# A minibinder on the surface of BioD

The surface this binder covers on BioD, the ATP-dependent dethiobiotin synthetase, centres on a short helix and the aspartate-rich loop leading into it, with a second patch near the end of the chain. The binder has 72 residues and meets this surface mainly through its first two helices. Every structure and outcome here is a computed prediction, and none comes from an assay.

Target sequence: MNNTYFITGIGTGIGKTIVSAILTEKLKADYWKPVQSGDLDISDSLFVKHLVSPDTIIHPESYRLSQPLSPHLSAKLDGINITVESIKKPQTNNHLIIEGAGGLMVPLNDNELILDLIKSLQAKVIVVSQNYLGSINHTLLTLEVLKANNISVEGIVFNGTENQESEQYITNYSKVKVLGRIPKMSVVDSENIKKAGQHITL

Starting binder: MPPLLDVIADLARRNRLTNGLLSRFHEARPALRENPANRRAIIRDALRGVDDPQVVEEITDAVLEALERRDQ

Structure prediction before any mutation:
Amino acid sequence: MNNTYFITGIGTGIGKTIVSAILTEKLKADYWKPVQSGDLDISDSLFVKHLVSPDTIIHPESYRLSQPLSPHLSAKLDGINITVESIKKPQTNNHLIIEGAGGLMVPLNDNELILDLIKSLQAKVIVVSQNYLGSINHTLLTLEVLKANNISVEGIVFNGTENQESEQYITNYSKVKVLGRIPKMSVVDSENIKKAGQHITL
Amino acid sequence: MPPLLDVIADLARRNRLTNGLLSRFHEARPALRENPANRRAIIRDALRGVDDPQVVEEITDAVLEALERRDQ
């Protein structure tokens, strides 16, 4: 049975792309980042492509936006109007890892958020969390928004430096399954991405 | 013209470097955008641990050239 997972994070720069690469390699899945804002020559899709097995299917983005800004603003500067309706899940006979853009409340247009895209794609959500001052609040807010919108949450992946107290609080309070924790990698390469799948249970 | 990350990956492979340096360039994106006058130094920092100065110069020049084309 093939699964579609949407990888979202509690913020920016918390390791969504690394976790997406790990999950893509672990499941032998396809990868798709529907919206890339800026850095098109060093995109998340290109990064994942170089980290995973060469026979992995990397699906083209629906939107490749010029500026490294929120999708709504970058699209406006490009003269483009993004709609959730126009973002179609690629056809595949495989597991699919979908990497989000920022967090749930990131705007795509005046009326639609990444959250609305997740609903439209009918994907199970994996939440990537990283420990920092305020991360409990950000993690619980993310989970609460997903719960309030009746979105299926597969679980949480903790990425980076361990904080047992924070991670335990989040788990106990939310009752959301912890899929694993990815320790901080000193070298992020294909070998370590493949090995890191040992830390995740799906 | 190939994307910059593909160029860097190819240069790394041809010089028998691991693809571990690609993450450093991926992480350096904001600094490279926000600090055009300091790009050479930022790129050299991303290449830390690469011992051959000719390899460092080759990759640095390729990255700078690609970034200058993008800026136009």

Each variant carries one or two swaps in the binder, made on the best design so far and compared with it.

## Helix 2 and the start of helix 1

With N19E and F25L, predicted affinity for the target falls sharply. The binder's N19 hydrogen-bonds to the target's S190 and to the backbone of its H50, while the binder's F25 only grazes the target's I42. The variant cannot be placed reliably on the target, so there are no new contacts to read, and either swap could be responsible.

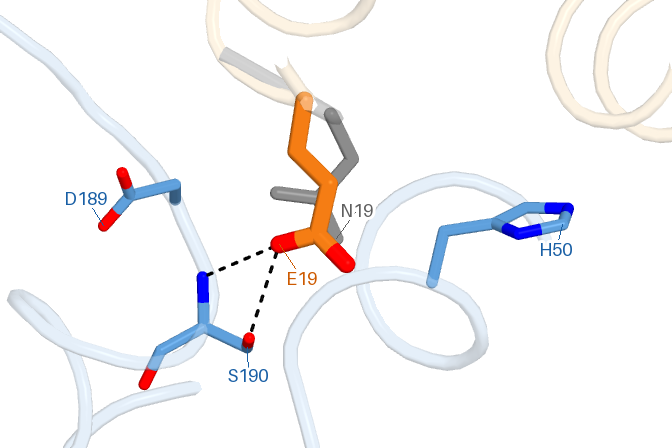
N19E near the target's H50, D189 and S190, with the old side chain in gray, the new one in orange and target residues in blue. These views use one predicted model apiece and draw its polar contacts as dashes; the text follows the consensus of the predictions, so the two can differ.

The short version for R33K with R70W: likely much worse binding. The binder's R33 forms a salt bridge with the target's D39 and rests against its P68, whereas R70, on binder helix 4, has no steady contact. Lysine keeps the charge but lacks arginine's broad hydrogen-bonding tip. That may matter, but the modelled complex is uncertain and the two swaps cannot be separated.

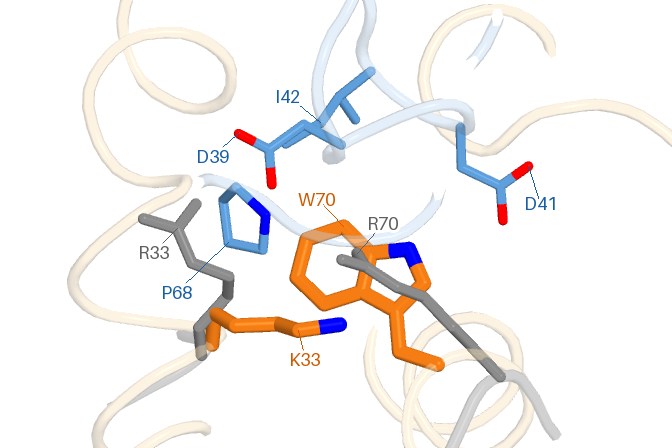
R33K and R70W, shown with the target's D39, D41, I42 and P68.

Variant L5N has greatly decreased predicted affinity. L5, on binder helix 1, makes a backbone hydrogen bond with the target's D41 and nestles among its I42, L46, F47 and H50. With asparagine, no dependable pose emerges. A polar amide is probably a poor match for this largely hydrophobic patch.

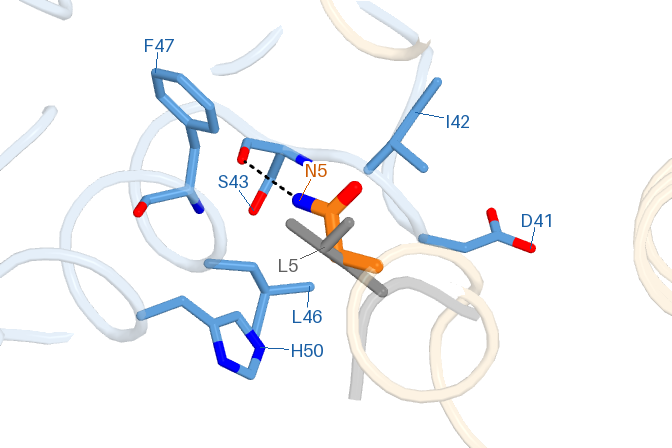
L5N beside the target's D41, I42, S43, L46, F47 and H50.

The modelled interface for R29E is far worse than that of the best design so far. R29, on binder helix 2, forms salt bridges with the target's D39 and D44, lies against its D39 and I42, and hydrogen-bonds to the I42 backbone. The variant has no convincing placement, plausibly because glutamate brings a negative charge to two aspartates.

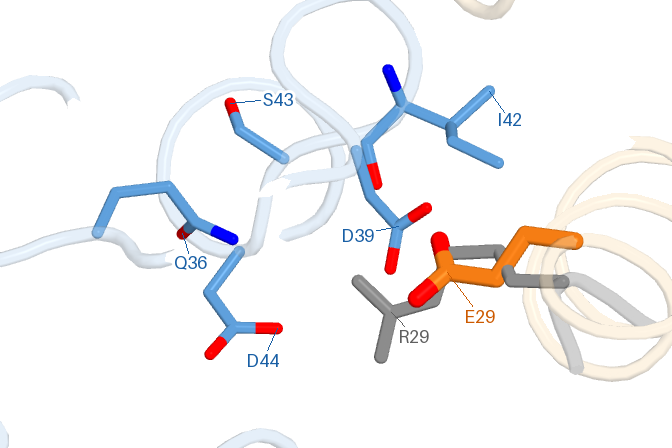
R29E with the target's Q36, D39, I42, S43 and D44.

Together, N19D and S23G are predicted to help binding. The binder's D19 keeps a hydrogen bond to the target's S190, loses the one to the H50 backbone, and lies against the target's D189 despite their like charges. The binder's S23 touches the target's F47 and V188, but G23 only brushes F47. These contacts do not explain the gain, and neither swap can claim it alone. Both are carried forward in the new best design so far.

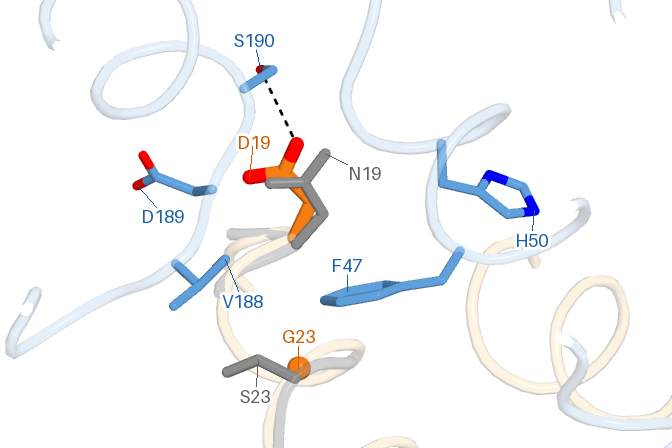
N19D and S23G with the target's F47, H50, V188, D189 and S190.

## The binder's first turns and the target's short helix

Predicted affinity drops steeply following L5F. Phenylalanine keeps the backbone bond to the target's D41 and the packing on I42, L46 and F47, but loses H50, while the binder's L22 picks up F47. The ring is hydrophobic, so its size or rigid shape is the likelier problem.

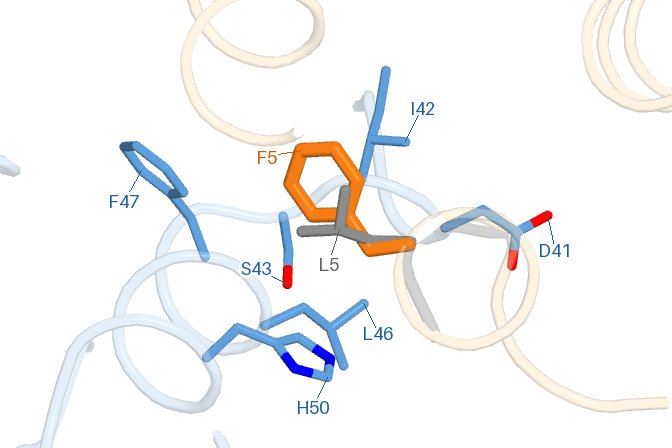
L5F among the target's D41, I42, S43, L46, F47 and H50.

In short, P3K likely binds much worse. The binder's P3, in the loop before helix 1, sits against the target's D41 and L46. Lysine keeps both contacts but brings its positive charge near the target's R64. Repulsion may contribute, as may the loss of proline's restraint on the backbone.

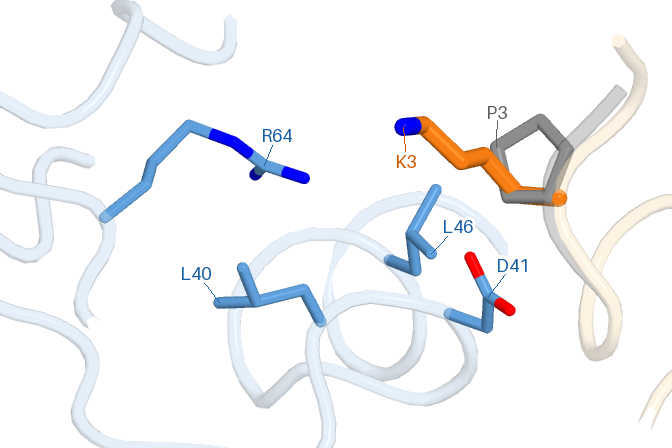
P3K near the target's L40, D41, L46 and R64.

Variant L5V shows a large decrease in computed affinity. Valine keeps the backbone bond to the target's D41 and touches I42, L46 and H50, but no longer reaches F47, which the binder's L22 now contacts. Its neighbours suffer too: L4 leaves the target's I42, D6 loses its salt bridge to the target's K49, and A9 leaves the target's H50. The shorter side chain seems to change how helix 1 is seated.

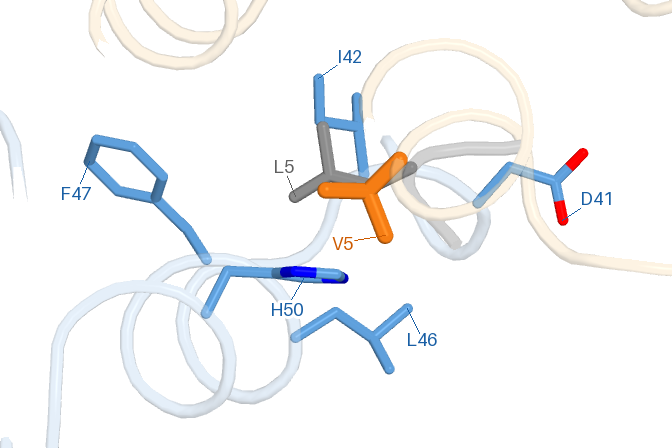
L5V with the target's D41, I42, L46, F47 and H50.

## Where the two helices meet the target's H50

For G20S with L22F, the modelled interface is much poorer than that of the best design so far. At binder position 20, serine skims the target's V187, V188 and D189, just as glycine does. The binder's L22 rests on the target's H50, and phenylalanine adds L51. Crowding by the ring is possible, but the contacts give no clear cause and the swaps come as a pair.

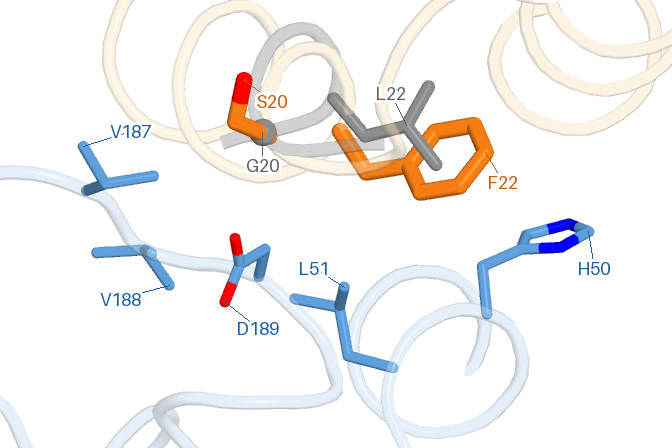
G20S and L22F with the target's H50, L51, V187, V188 and D189.

L5M is predicted to hurt binding, though less severely than the earlier swaps at this position. Like phenylalanine, methionine keeps the target's D41, I42, L46 and F47 but loses H50. Its flexible chain may adapt better than a ring while still failing to reproduce leucine's branched shape.

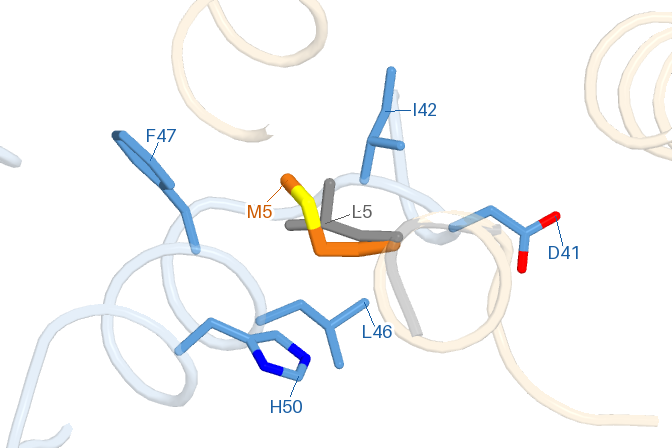
L5M among the target's D41, I42, L46, F47 and H50.

Predicted affinity is roughly maintained following D6E. The binder's D6 forms a salt bridge with the target's K49 and a hydrogen bond with its H50. Glutamate preserves both and adds packing on L46 and H50, but the binder's L5 and A9 lose their hold on H50. Gains and losses may cancel, and the swap is not kept.

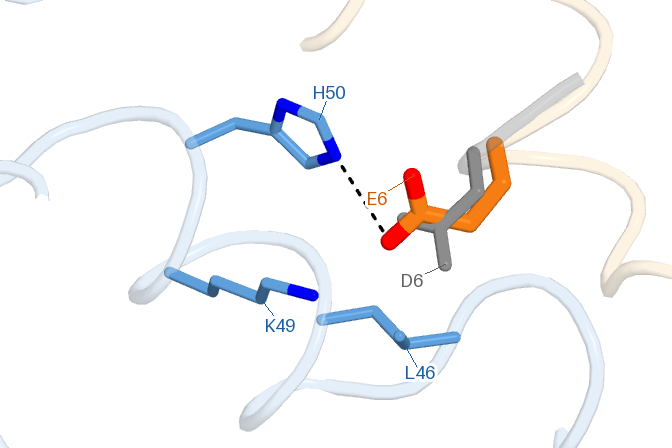
D6E beside the target's L46, K49 and H50.

The short version for L4M with A9Y: likely worse binding. At binder position 4, methionine keeps leucine's backbone bond and packing with the target's D41 but loses I42. The binder's Y9 touches the target's H50, as alanine does, and finds no new partner. Lost packing or added bulk could each account for the decline.

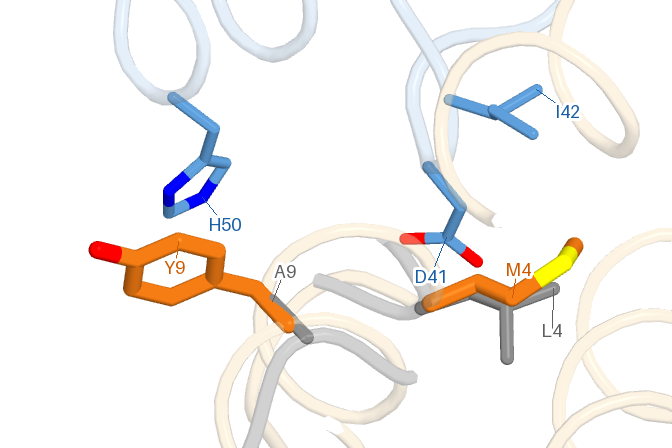
L4M and A9Y with the target's D41, I42 and H50.

## Around the target's acidic loop

Variant L5S with R70E has much lower predicted affinity. Serine keeps the backbone bond to the target's D41 and touches I42 and L46, but gives up F47 and H50. In the best design so far, the binder's R70 forms a salt bridge with the target's D39. Glutamate hydrogen-bonds to that residue's backbone but puts two like charges together.

Elsewhere, the binder's D19 moves away from the target's D189 and loses its bond to S190, while the binder's L22 gains the target's F47 and its R69 pairs with the target's D41. Either swap could be costly.

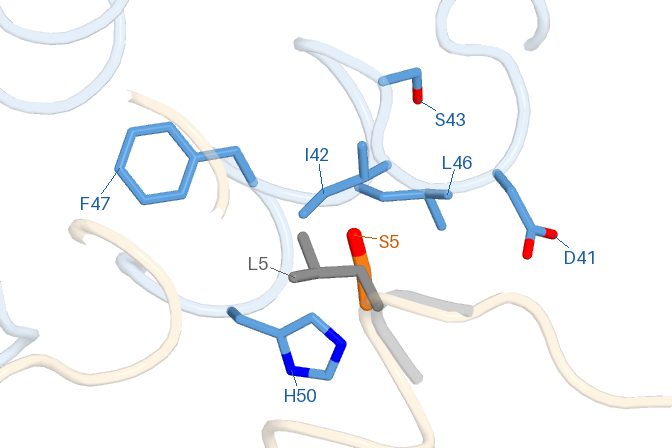
L5S with the target's D41, I42, S43, L46, F47 and H50.

The modelled interface for H26Y is better than that of the best design so far. H26, on binder helix 2, lies against the target's I42 and F47 and hydrogen-bonds to its D44. Tyrosine keeps all of this, adds a hydrogen bond to the target's T17, and packs against T17 and D44. Its longer ring and hydroxyl appear to suit a site that is partly greasy and partly polar. H26Y is carried forward.

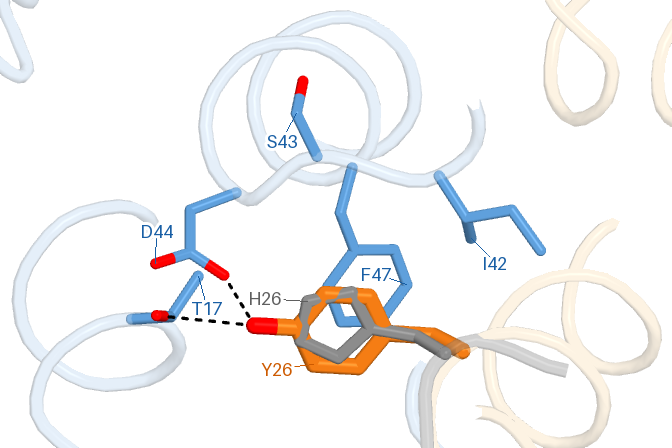
H26Y among the target's T17, I42, S43, D44 and F47.

## The edges of the interface

M1R with G20S is predicted neither to help nor to hurt binding. Binder position 1 has no steady contact as either residue, and S20 again only skims the target's V187, V188 and D189. The binder's L4 and R70 gain interactions with the target's D41, to no evident benefit, and neither swap is kept. This result hints that L22F caused the earlier loss with G20S, although the background now differs.

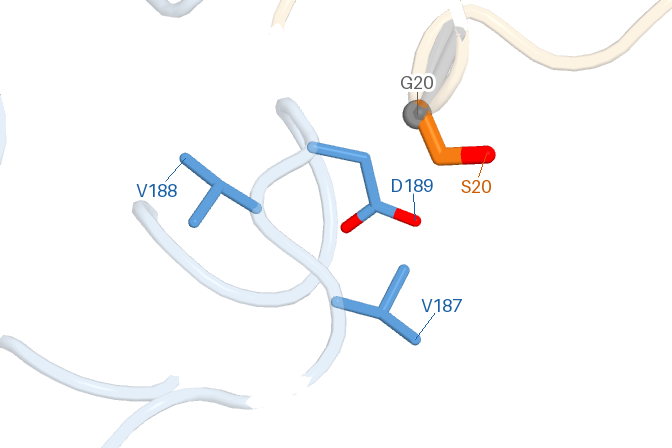
G20S near the target's V187, V188 and D189.

Following D6E, this time on the design containing Y26, predicted affinity decreases. Glutamate again keeps the salt bridge to the target's K49 and the hydrogen bond to H50, and it packs on L46, though not on H50 as it did previously. The contacts hardly explain the drop. A swap that looks neutral in one design need not be neutral in another.

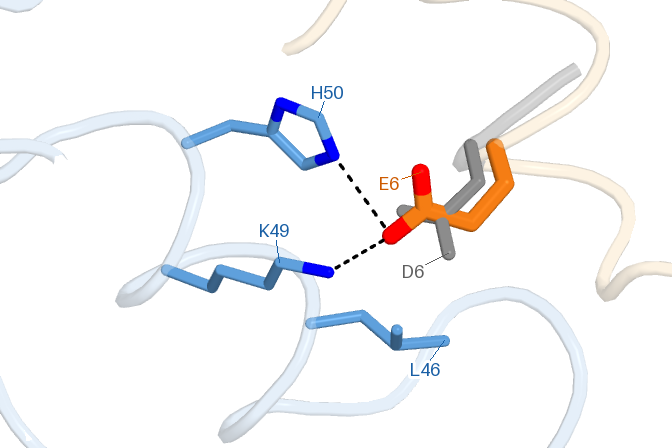
D6E with the target's L46, K49 and H50.

In brief, D6Q with G20I likely binds far worse. Glutamine keeps the hydrogen bond to the target's H50, but it is uncharged and the K49 salt bridge disappears. The binder's I20 presses on the target's V187, where glycine scarcely touches. The binder's Y26 stops packing on the target's D44, while its L4 and R70 gain interactions with the target's D41. The lost charge and the added bulk are both plausible causes.

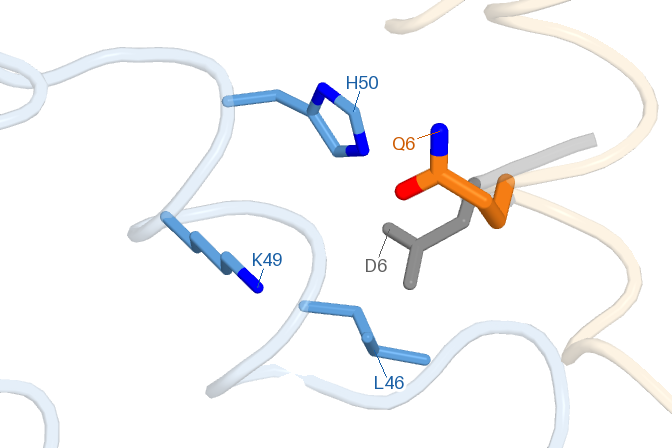
D6Q beside the target's L46, K49 and H50.

## The whole interface

The best design overall carries N19D, S23G and H26Y. It is predicted to bind far better than the starting design, and its interface is modelled with confidence.

Final binder: MPPLLDVIADLARRNRLTDGLLGRFYEARPALRENPANRRAIIRDALRGVDDPQVVEEITDAVLEALERRDQ

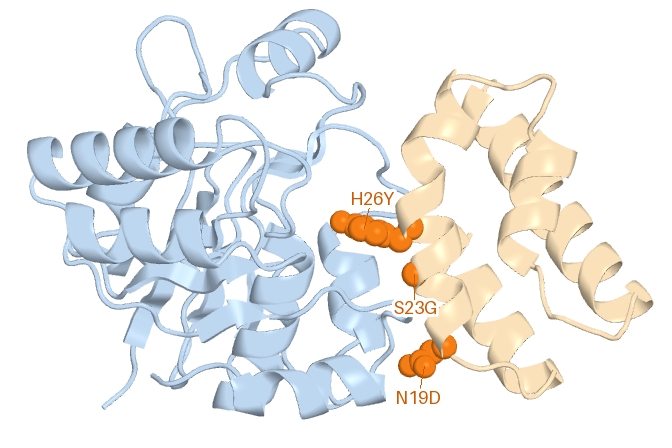
The final complex, with the target in pale blue, the binder in pale orange and side chains that differ from the start as orange spheres.

Against BioD, the predictions favor leucine at binder position 5, spanning the target's I42, L46, F47 and H50. Every replacement tried fares worse, hydrophobic ones included. They favor tyrosine at 26, packing on the target's I42 and F47 while hydrogen-bonding to its T17 and D44. Arginines at binder positions 29 and 33 complement the acidic loop, and aspartate at 6 is the safest partner for the target's K49 and H50. The binder's D19 and G23 are favored as a pair, for reasons that remain unclear.

The predictions argue against a negative charge at binder position 29 and against replacing P3 with lysine near the target's R64. More tentatively, since the evidence comes from paired swaps, they favor keeping the binder's L4 and R33, retaining the charge at 6, and avoiding extra bulk at 9 and 22 or a large side chain at 20.